# A nanobody against a NifB/NifX family protein

The target was a NifB/NifX family molybdenum-iron cluster-binding protein from Methanomassiliicoccales: MKICVSSTGETLESEVDDEFGMCEYFIVIDPNTMEYKALLNEASHSPTGTGAMAAQFVANLGVDVVLTGFVGPHAKRILKEAGIKIVEGVEGSVRSAIERYVKIIKQTSNS

The starting nanobody was: QVQLQESGGGLVQPGGSLRLSCAASGTTYPLIYMGWYRQAPGKERELVASIFGTTLTKYAESVEGRFTISRDNVKNTLYLQMNSLKPEDTAMYYCRDEDTGSWGQGTQVTVSS

The two are predicted to dock like this:
């Protein structure tokens, strides 16, 4: 499983970014090994189409889920069409977001 | 230190609806990982529903399709919408901050004709 987190910085101690498309970095991590990469979001410097460009970039990474604050409608469509789950309303450090996500997907028999 | 206060419980007939609220105070940090639990007399406290962020939810099988957990980020308030209530839903309902393990005081829900 690969998790993608919109991040304000390059480390797991960075904060989850409120805006998926405008985040500075995407943190891509395997929670089983805790190996991760910090990937620069080049779309954040684009004058237009930022959300859609960011979504296509992330879709090409082969991630299973995105943890973020908010995803605009165009980006959300692209991620959903790629079969990527979206968890919105996430705040706090990247590390804590990953740990909480892993905990809740194991907590009940729903889905 | 976080303090949690539930409200919205009461007496309702079978098939009725209630909406529970859980207000947080004593902290400025966001409570983005929360749960609703219930405890009937003589039974163990059980998880009813949990939420992470605003969109990732889990439900106990016994309430799925009837109950909806939600969270308002702006108000920092947790909700449980309970529809199609049954006598077996009668219990004390508690909210919990899943990060700290803090509990609210509870609100009684009684489903009886």
């Amino acid at each position: 499983m690969k998790i993608c987190v919109s991040s304000t910085g390059e480390t797991l101690e960075s904060e989850v970014d409120d805006e998926f498309g405008m985040c500075e970095y995407f943190i891509v991590i395997d929670p089983n090994t805790m190996e991760y990469k910090a990937l620069l979001n080049e779309a954040s410097h684009s004058p237009t189409g930022t959300g859609a460009m960011a979504a296509q970039f992330v879709a090409n990474l082969g991630v299973d889920v995105v943890l973020t604050g908010f995803v605009g409608p165009h980006a959300k469509r692209i991620l959903k069409e790629a079969g990527i789950k979206i968890v919105e309303g996430v705040e706090g450090s990247v590390r804590s977001a990953i740990e909480r996500y892993v905990k809740i997907i194991k907590q009940t028999s729903n889905s | 230190q976080v303090q949690l206060q539930e409200s919205g419980g009461g007496l309702v007939q079978p098939g009725g609806s209630l909406r529970l609220s859980c207000a947080a105070s004593g902290t400025t940090y966001p409570l983005i990982y929360m749960g609703w639990y219930r405890q009937a007399p003589g039974k163990e406290r059980e998880l009813v529903a949990s939420i992470f962020g605003t969109t990732l939810t889990k439900y106990a099988e016994s309430v799925e399709g009837r109950f909806t957990i939600s969270r308002d980020n702006v108000k920092n308030t947790l909700y449980l919408q309970m529809n199609s209530l049954k006598p077996e839903d009668t219990a004390m309902y508690y909210c919990r901050d899943e990060d700290t393990g803090s509990w609210g005081q509870g609100t009684q829900v009684t489903v009886s004709s």

The site comprised a target strand (I86, V87), the following loop (E88 to E91), a helix (R100 to I105) and the tail beyond it (Q107 to S109). Numbering is sequential along each chain, with no antibody scheme applied.

Nothing was measured, and all structures and effects on binding are model predictions. Each variant was made from, and compared with, the best nanobody so far, called the template.

## CDR3 and the edges of CDR2

T100S changed a CDR3 threonine with no steady hold on the target. It was predicted to be tolerated and was not carried forward. The variant could not be placed with confidence, so its contacts remained unknown.

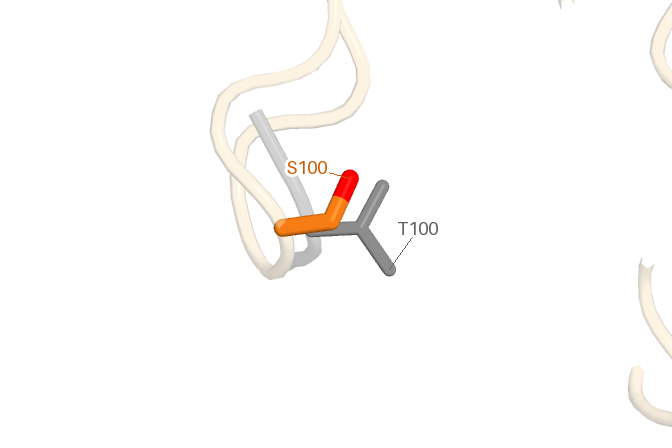
T100S, with no target residue near enough to draw; close-ups show old side chains in gray, new ones in orange and target residues in blue. Each close-up shows one of several predicted models, with close polar atoms joined by dashes; the text goes by what most predictions agree on, which may be fewer bonds.

T55P replaced a CDR2 threonine that hydrogen-bonded to the backbone of target E88. The predicted effect was negative. No reliable pose emerged, but proline has neither a hydroxyl nor a backbone NH and probably could not preserve that bond.

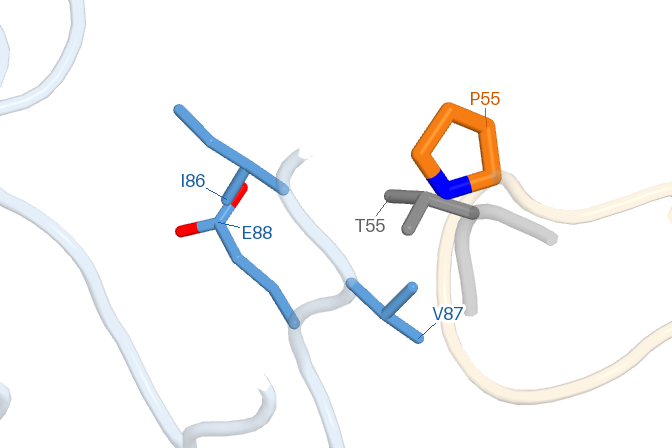
T55P beside target I86, V87 and E88.

E98W altered a CDR3 glutamate whose backbone hydrogen-bonded to target K103. This variant was inferior by the score. Its placement was uncertain, though trading an acid for a bulky ring near a lysine may have been unfavorable.

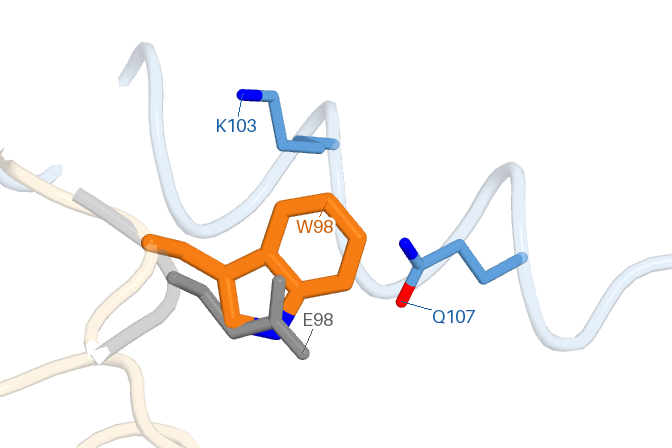
E98W with target K103 and Q107.

Y59L, in CDR2, replaced a tyrosine that only grazed target T108. It was predicted to be advantageous and became the template. The leucine brushed target S109, and binder S50 gained packing on target I104. Meanwhile binder I32, T54 and E98 lost contacts with target R100, G89 and K103, respectively. These shifts did not clearly explain the gain.

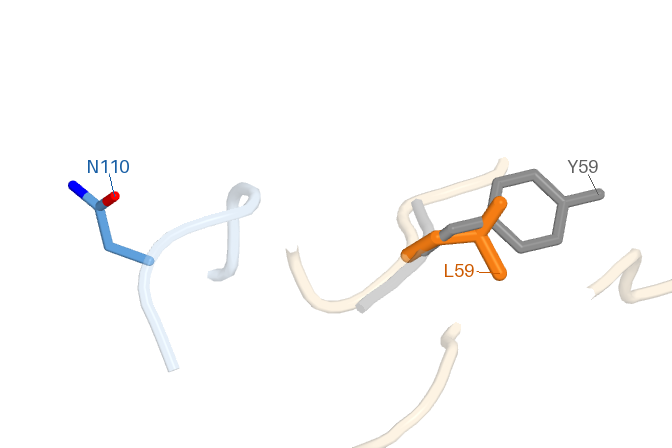
Y59L near target N110.

## Around target E91 and R100

P30Y changed a CDR1 proline that now lay only lightly against target E91. The predicted effect was neutral, and the template stayed. The tyrosine found no lasting partner, and binder I32 lost its packing on target V90.

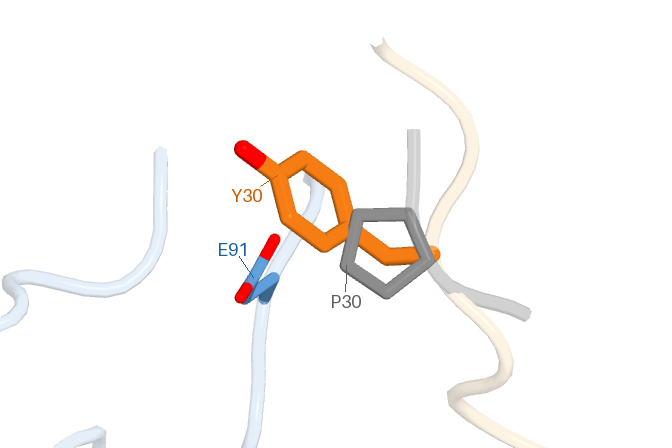
P30Y beside target E91.

P30T/D99R changed the same proline together with the CDR3 aspartate that formed a salt bridge to target R100. The pair was predicted to be severely damaging. There was no trustworthy pose to inspect. Setting one arginine against another was a plausible cause, although the edits were not separated.

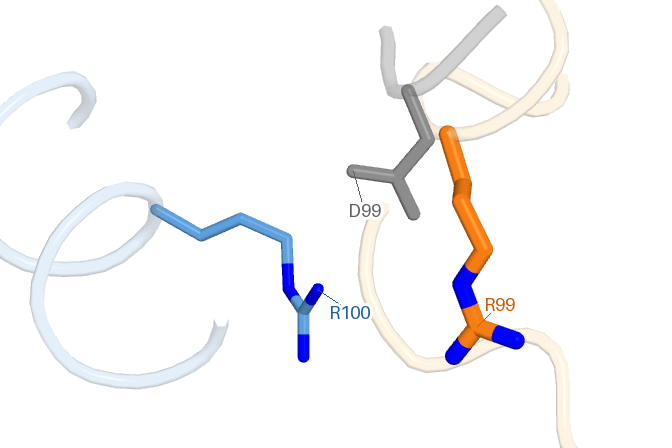
D99R with target R100.

Y29K/P30N combined another replacement of that proline with an edit to a CDR1 tyrosine that had no steady target contact. The variant was superior by the score, and both edits were carried forward. Binder N30 hydrogen-bonded to target E91, while K29 stayed unengaged. An amide suits an exposed carboxylate, so the new bond may have helped, but neither edit was tested alone.

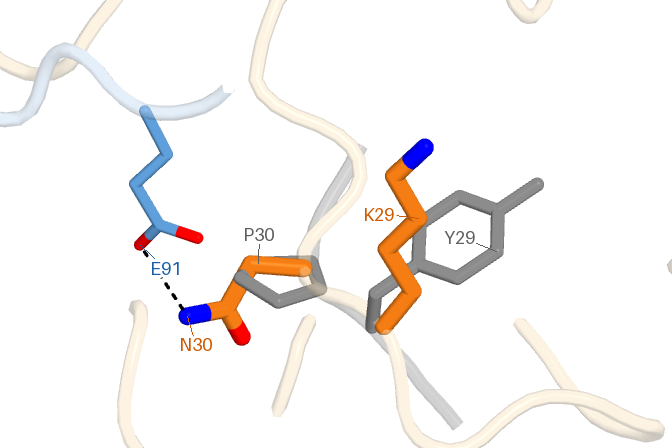
P30N and Y29K with target E91.

## The hydrophobic face of the helix

L56A shortened a CDR2 leucine that packed on target V87, Y101 and I104. The predicted effect was strongly negative. Alanine still touched V87 and Y101 but no longer reached I104. Binder Y33 also lost I104, and binder K58 traded target I104 and I105 for Q107. The leucine seemed to fill a hydrophobic patch and support the packing around it.

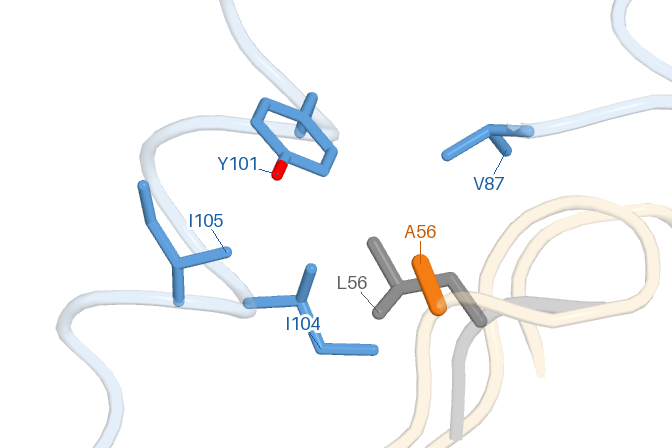
L56A among target V87, Y101, I104 and I105.

F52L replaced a CDR2 phenylalanine that lay against target V87, V90, A97, R100, Y101 and I104. It was predicted to be highly advantageous and entered the template. Leucine kept only R100, Y101 and I104, while binder N30 gained packing on target E91. Perhaps the ring had been too bulky for comfortable seating, since its broader contact had not meant a better predicted fit.

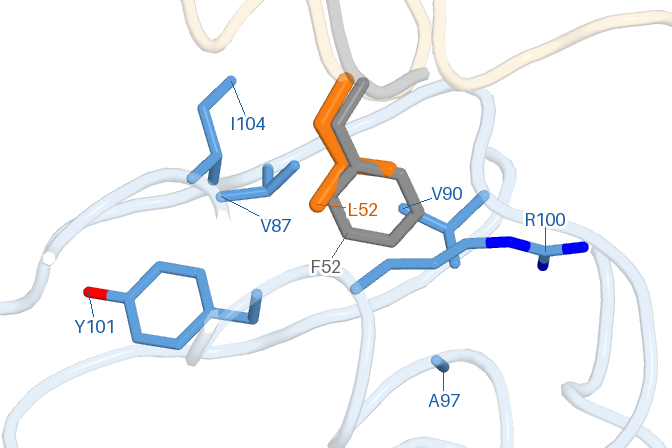
F52L with target V87, V90, A97, R100, Y101 and I104.

## The target loop, helix and tail

I32L/T54S altered a CDR1 isoleucine packed on target V90, E91 and R100, and a CDR2 threonine hydrogen-bonded to the backbone of target E88. The variant was far inferior by the score. Serine preserved the E88 bonds, but leucine retained only E91, and binder N30 lost its packing there. Binder Y33 gained a bond to the backbone of target I104, while binder R96 came close to the like-charged target K103. The lost packing pointed toward I32L, without isolating it.

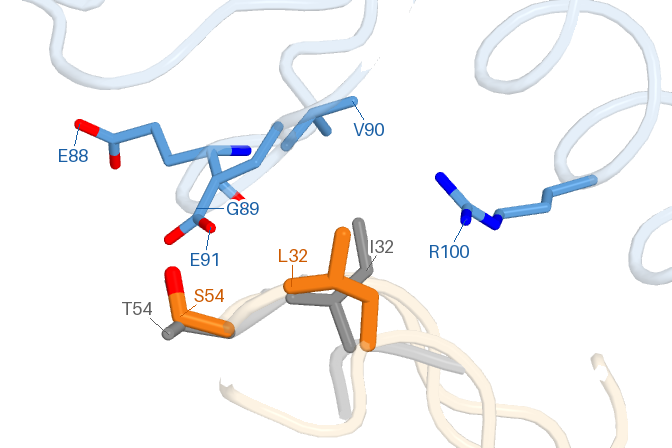
I32L and T54S with target E88, G89, V90, E91 and R100.

Y33S replaced a CDR1 tyrosine that packed on target R100, K103 and I104 and hydrogen-bonded to Q107. This was predicted to be damaging. Serine touched only R100, and binder I32 came away from target V90. The small side chain probably left too much of the helix uncovered.

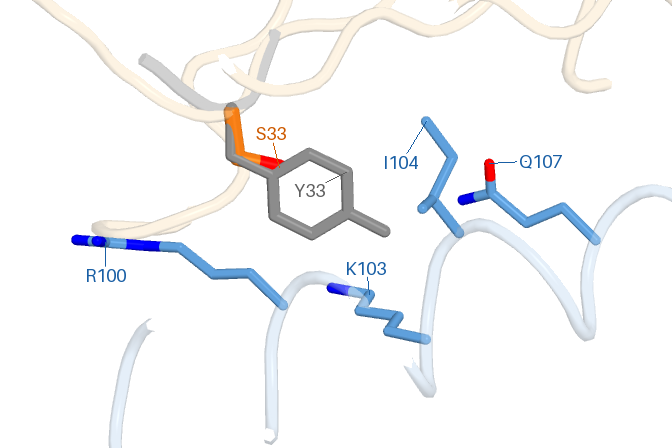
Y33S facing target R100, K103, I104 and Q107.

L59Y/D99G restored the tyrosine at binder position 59, whose backbone now bonded to target S109, and replaced the aspartate paired with target R100. The predicted effect was sharply negative. The S109 bond survived, but glycine made no steady contact, and binder K58 lost target I104. The missing salt bridge was a likely contributor, though the reversion could also have cost something.

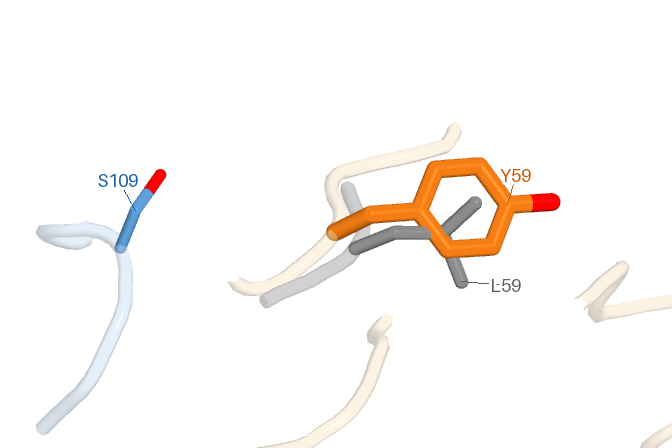
L59Y beside target S109.

G53S/T55W changed two CDR2 residues: a glycine skimming target E88, G89 and V90, and a threonine now bonded to the backbone of target I86 and E88. By the score, the result was much inferior. The complex could not be modelled confidently. Either added bulk in this close approach or loss of the threonine hydroxyl might have been responsible.

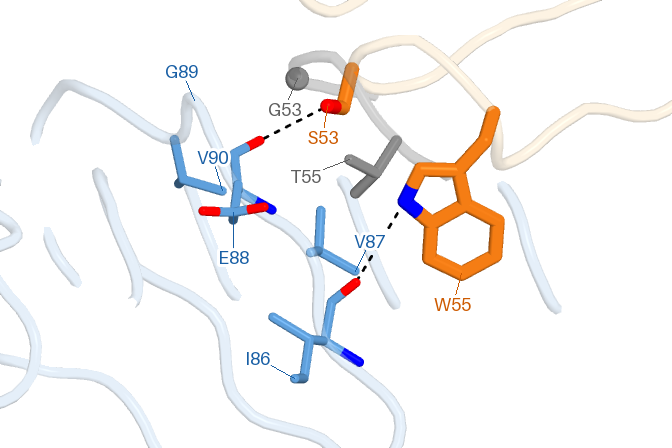
T55W and G53S along target I86, V87, E88, G89 and V90.

Y33L/L59Y paired the same reversion, at the residue bonded to target S109, with replacement of the tyrosine spanning target R100, K103, I104 and Q107. The combination was predicted to be tolerated, leaving the template unchanged. Binder L33 kept the helix packing without the Q107 bond, while Y59 merely brushed target T108 and N110. Binder E98 gained a salt bridge and a backbone bond to target K103, although binder R96 also approached that lysine and I32 lost target V90. Packing at position 33 may have mattered more than the hydroxyl, or the new bonds may have compensated.

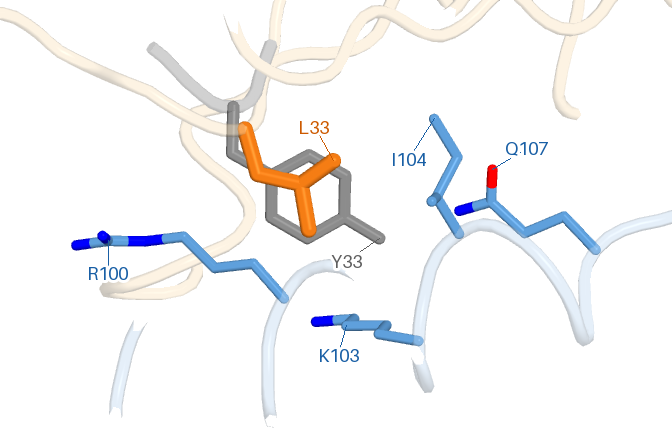
Y33L with target R100, K103, I104 and Q107.

D99S changed only the aspartate that bridged to target R100. It was predicted to be very damaging. Serine still hydrogen-bonded to the arginine, but binder I32 lost its packing on it. A neutral bond apparently could not replace the charge pair, consistent with the poor showing of the variants carrying glycine or arginine here.

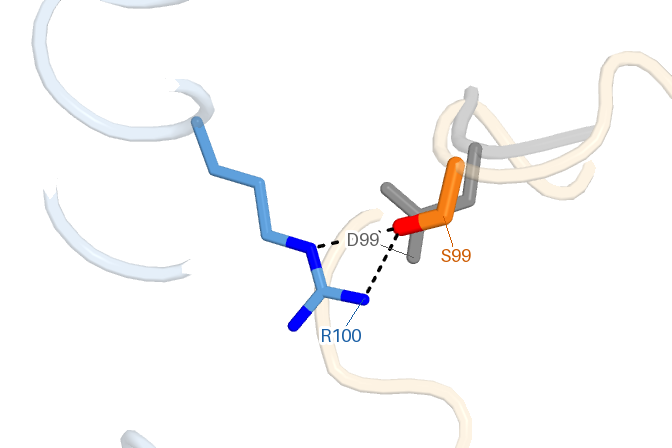
D99S beside target R100.

## Side chains along the helix

L56I swapped the leucine on target V87, Y101 and I104 for its isomer. The predicted effect was strongly negative. Isoleucine touched the same residues, so the contacts did not explain the result. Branching next to the backbone may have fitted less well.

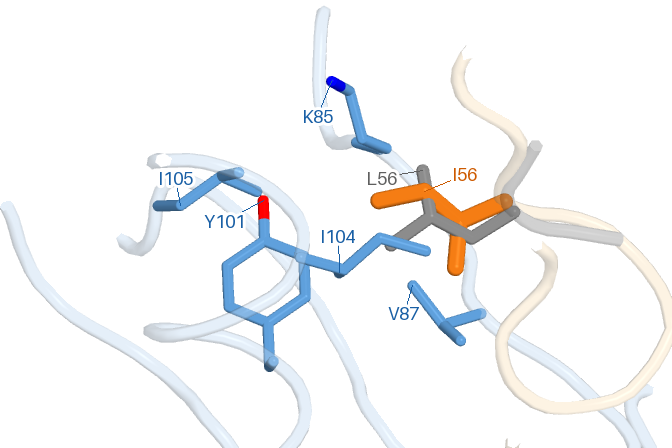
L56I with target K85, V87, Y101, I104 and I105.

N30Y/Y33W replaced the asparagine that bonded to and packed on target E91, and the tyrosine that covered the helix and bonded to target Q107. This variant was greatly inferior by the score. Binder Y30 packed on E91 but hydrogen-bonded to the backbone of target G89 instead. Binder W33 kept the helix contacts without the Q107 bond, and I32 lost target V90. Since the Y33L variant had tolerated those last two losses, the added bulk or the missing E91 bond seemed a likelier cause.

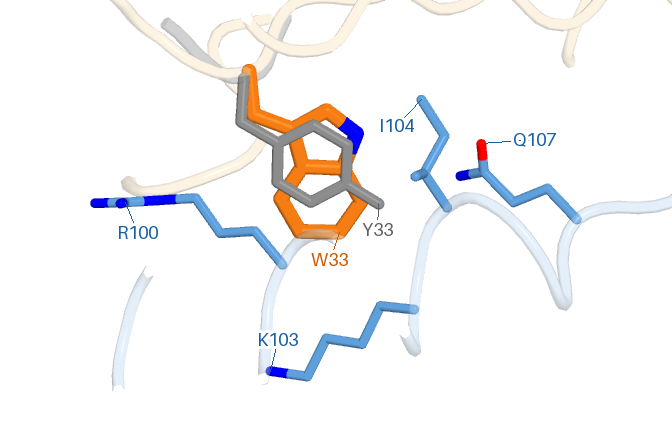
Y33W facing target R100, K103, I104 and Q107.

Y33H/I51F changed that same tyrosine along with a CDR2 isoleucine in marginal contact with target I104. The pair was predicted to be heavily damaging. No dependable pose was found. Histidine may have been too polar for the helix face, or phenylalanine may have disturbed CDR2.

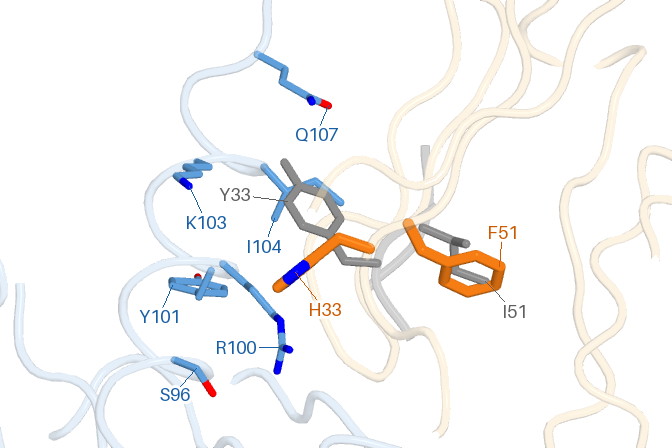
Y33H and I51F, laid onto the template's pose, with target S96, R100, Y101, K103, I104 and Q107.

L52I altered the leucine packed on target R100, Y101 and I104. Its predicted effect was negative. Isoleucine lost Y101, binder I32 lost target V90, and binder T54 lost one of its bonds to the backbone of target E88. Shape thus appeared to matter as well as size at this position.

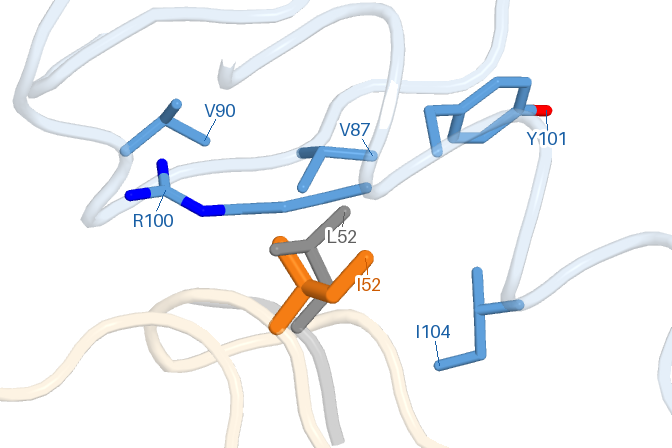
L52I with target V87, V90, R100, Y101 and I104.

## The complex as a whole

The best design carried Y29K/P30N/F52L/Y59L. It was far superior to the start by the score, and its interface was predicted with confidence.

Its sequence was: QVQLQESGGGLVQPGGSLRLSCAASGTTKNLIYMGWYRQAPGKERELVASILGTTLTKLAESVEGRFTISRDNVKNTLYLQMNSLKPEDTAMYYCRDEDTGSWGQGTQVTVSS

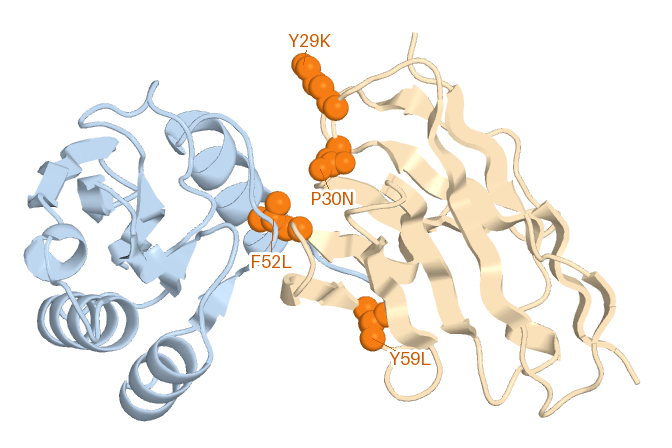
The final complex, with the target in pale blue, the binder in pale orange and side chains that differ from the start as orange spheres.

The predictions favored a closely fitted hydrophobic center, with leucines at binder positions 52 and 56 against target Y101 and I104. Isoleucine was inferior at both, as were phenylalanine at 52 and alanine at 56. Binder position 33 seemed to need enough nonpolar surface to cover target R100, K103 and I104. Tyrosine supplied it, leucine was tolerated in one combination, and serine fell short.

Around that center, the predictions favored aspartate at binder position 99 to pair with target R100, and threonine at 55 to bond with the target backbone. On less direct evidence, they favored asparagine at 30 for target E91, isoleucine at 32 for target V90 and R100, and glycine at 53. Leucine at 59 helped when introduced, for unclear reasons. The changes to avoid were removing the negative charge opposite target R100, putting proline at binder position 55 or tryptophan at 98, and probably crowding the CDR2 turn against the target loop.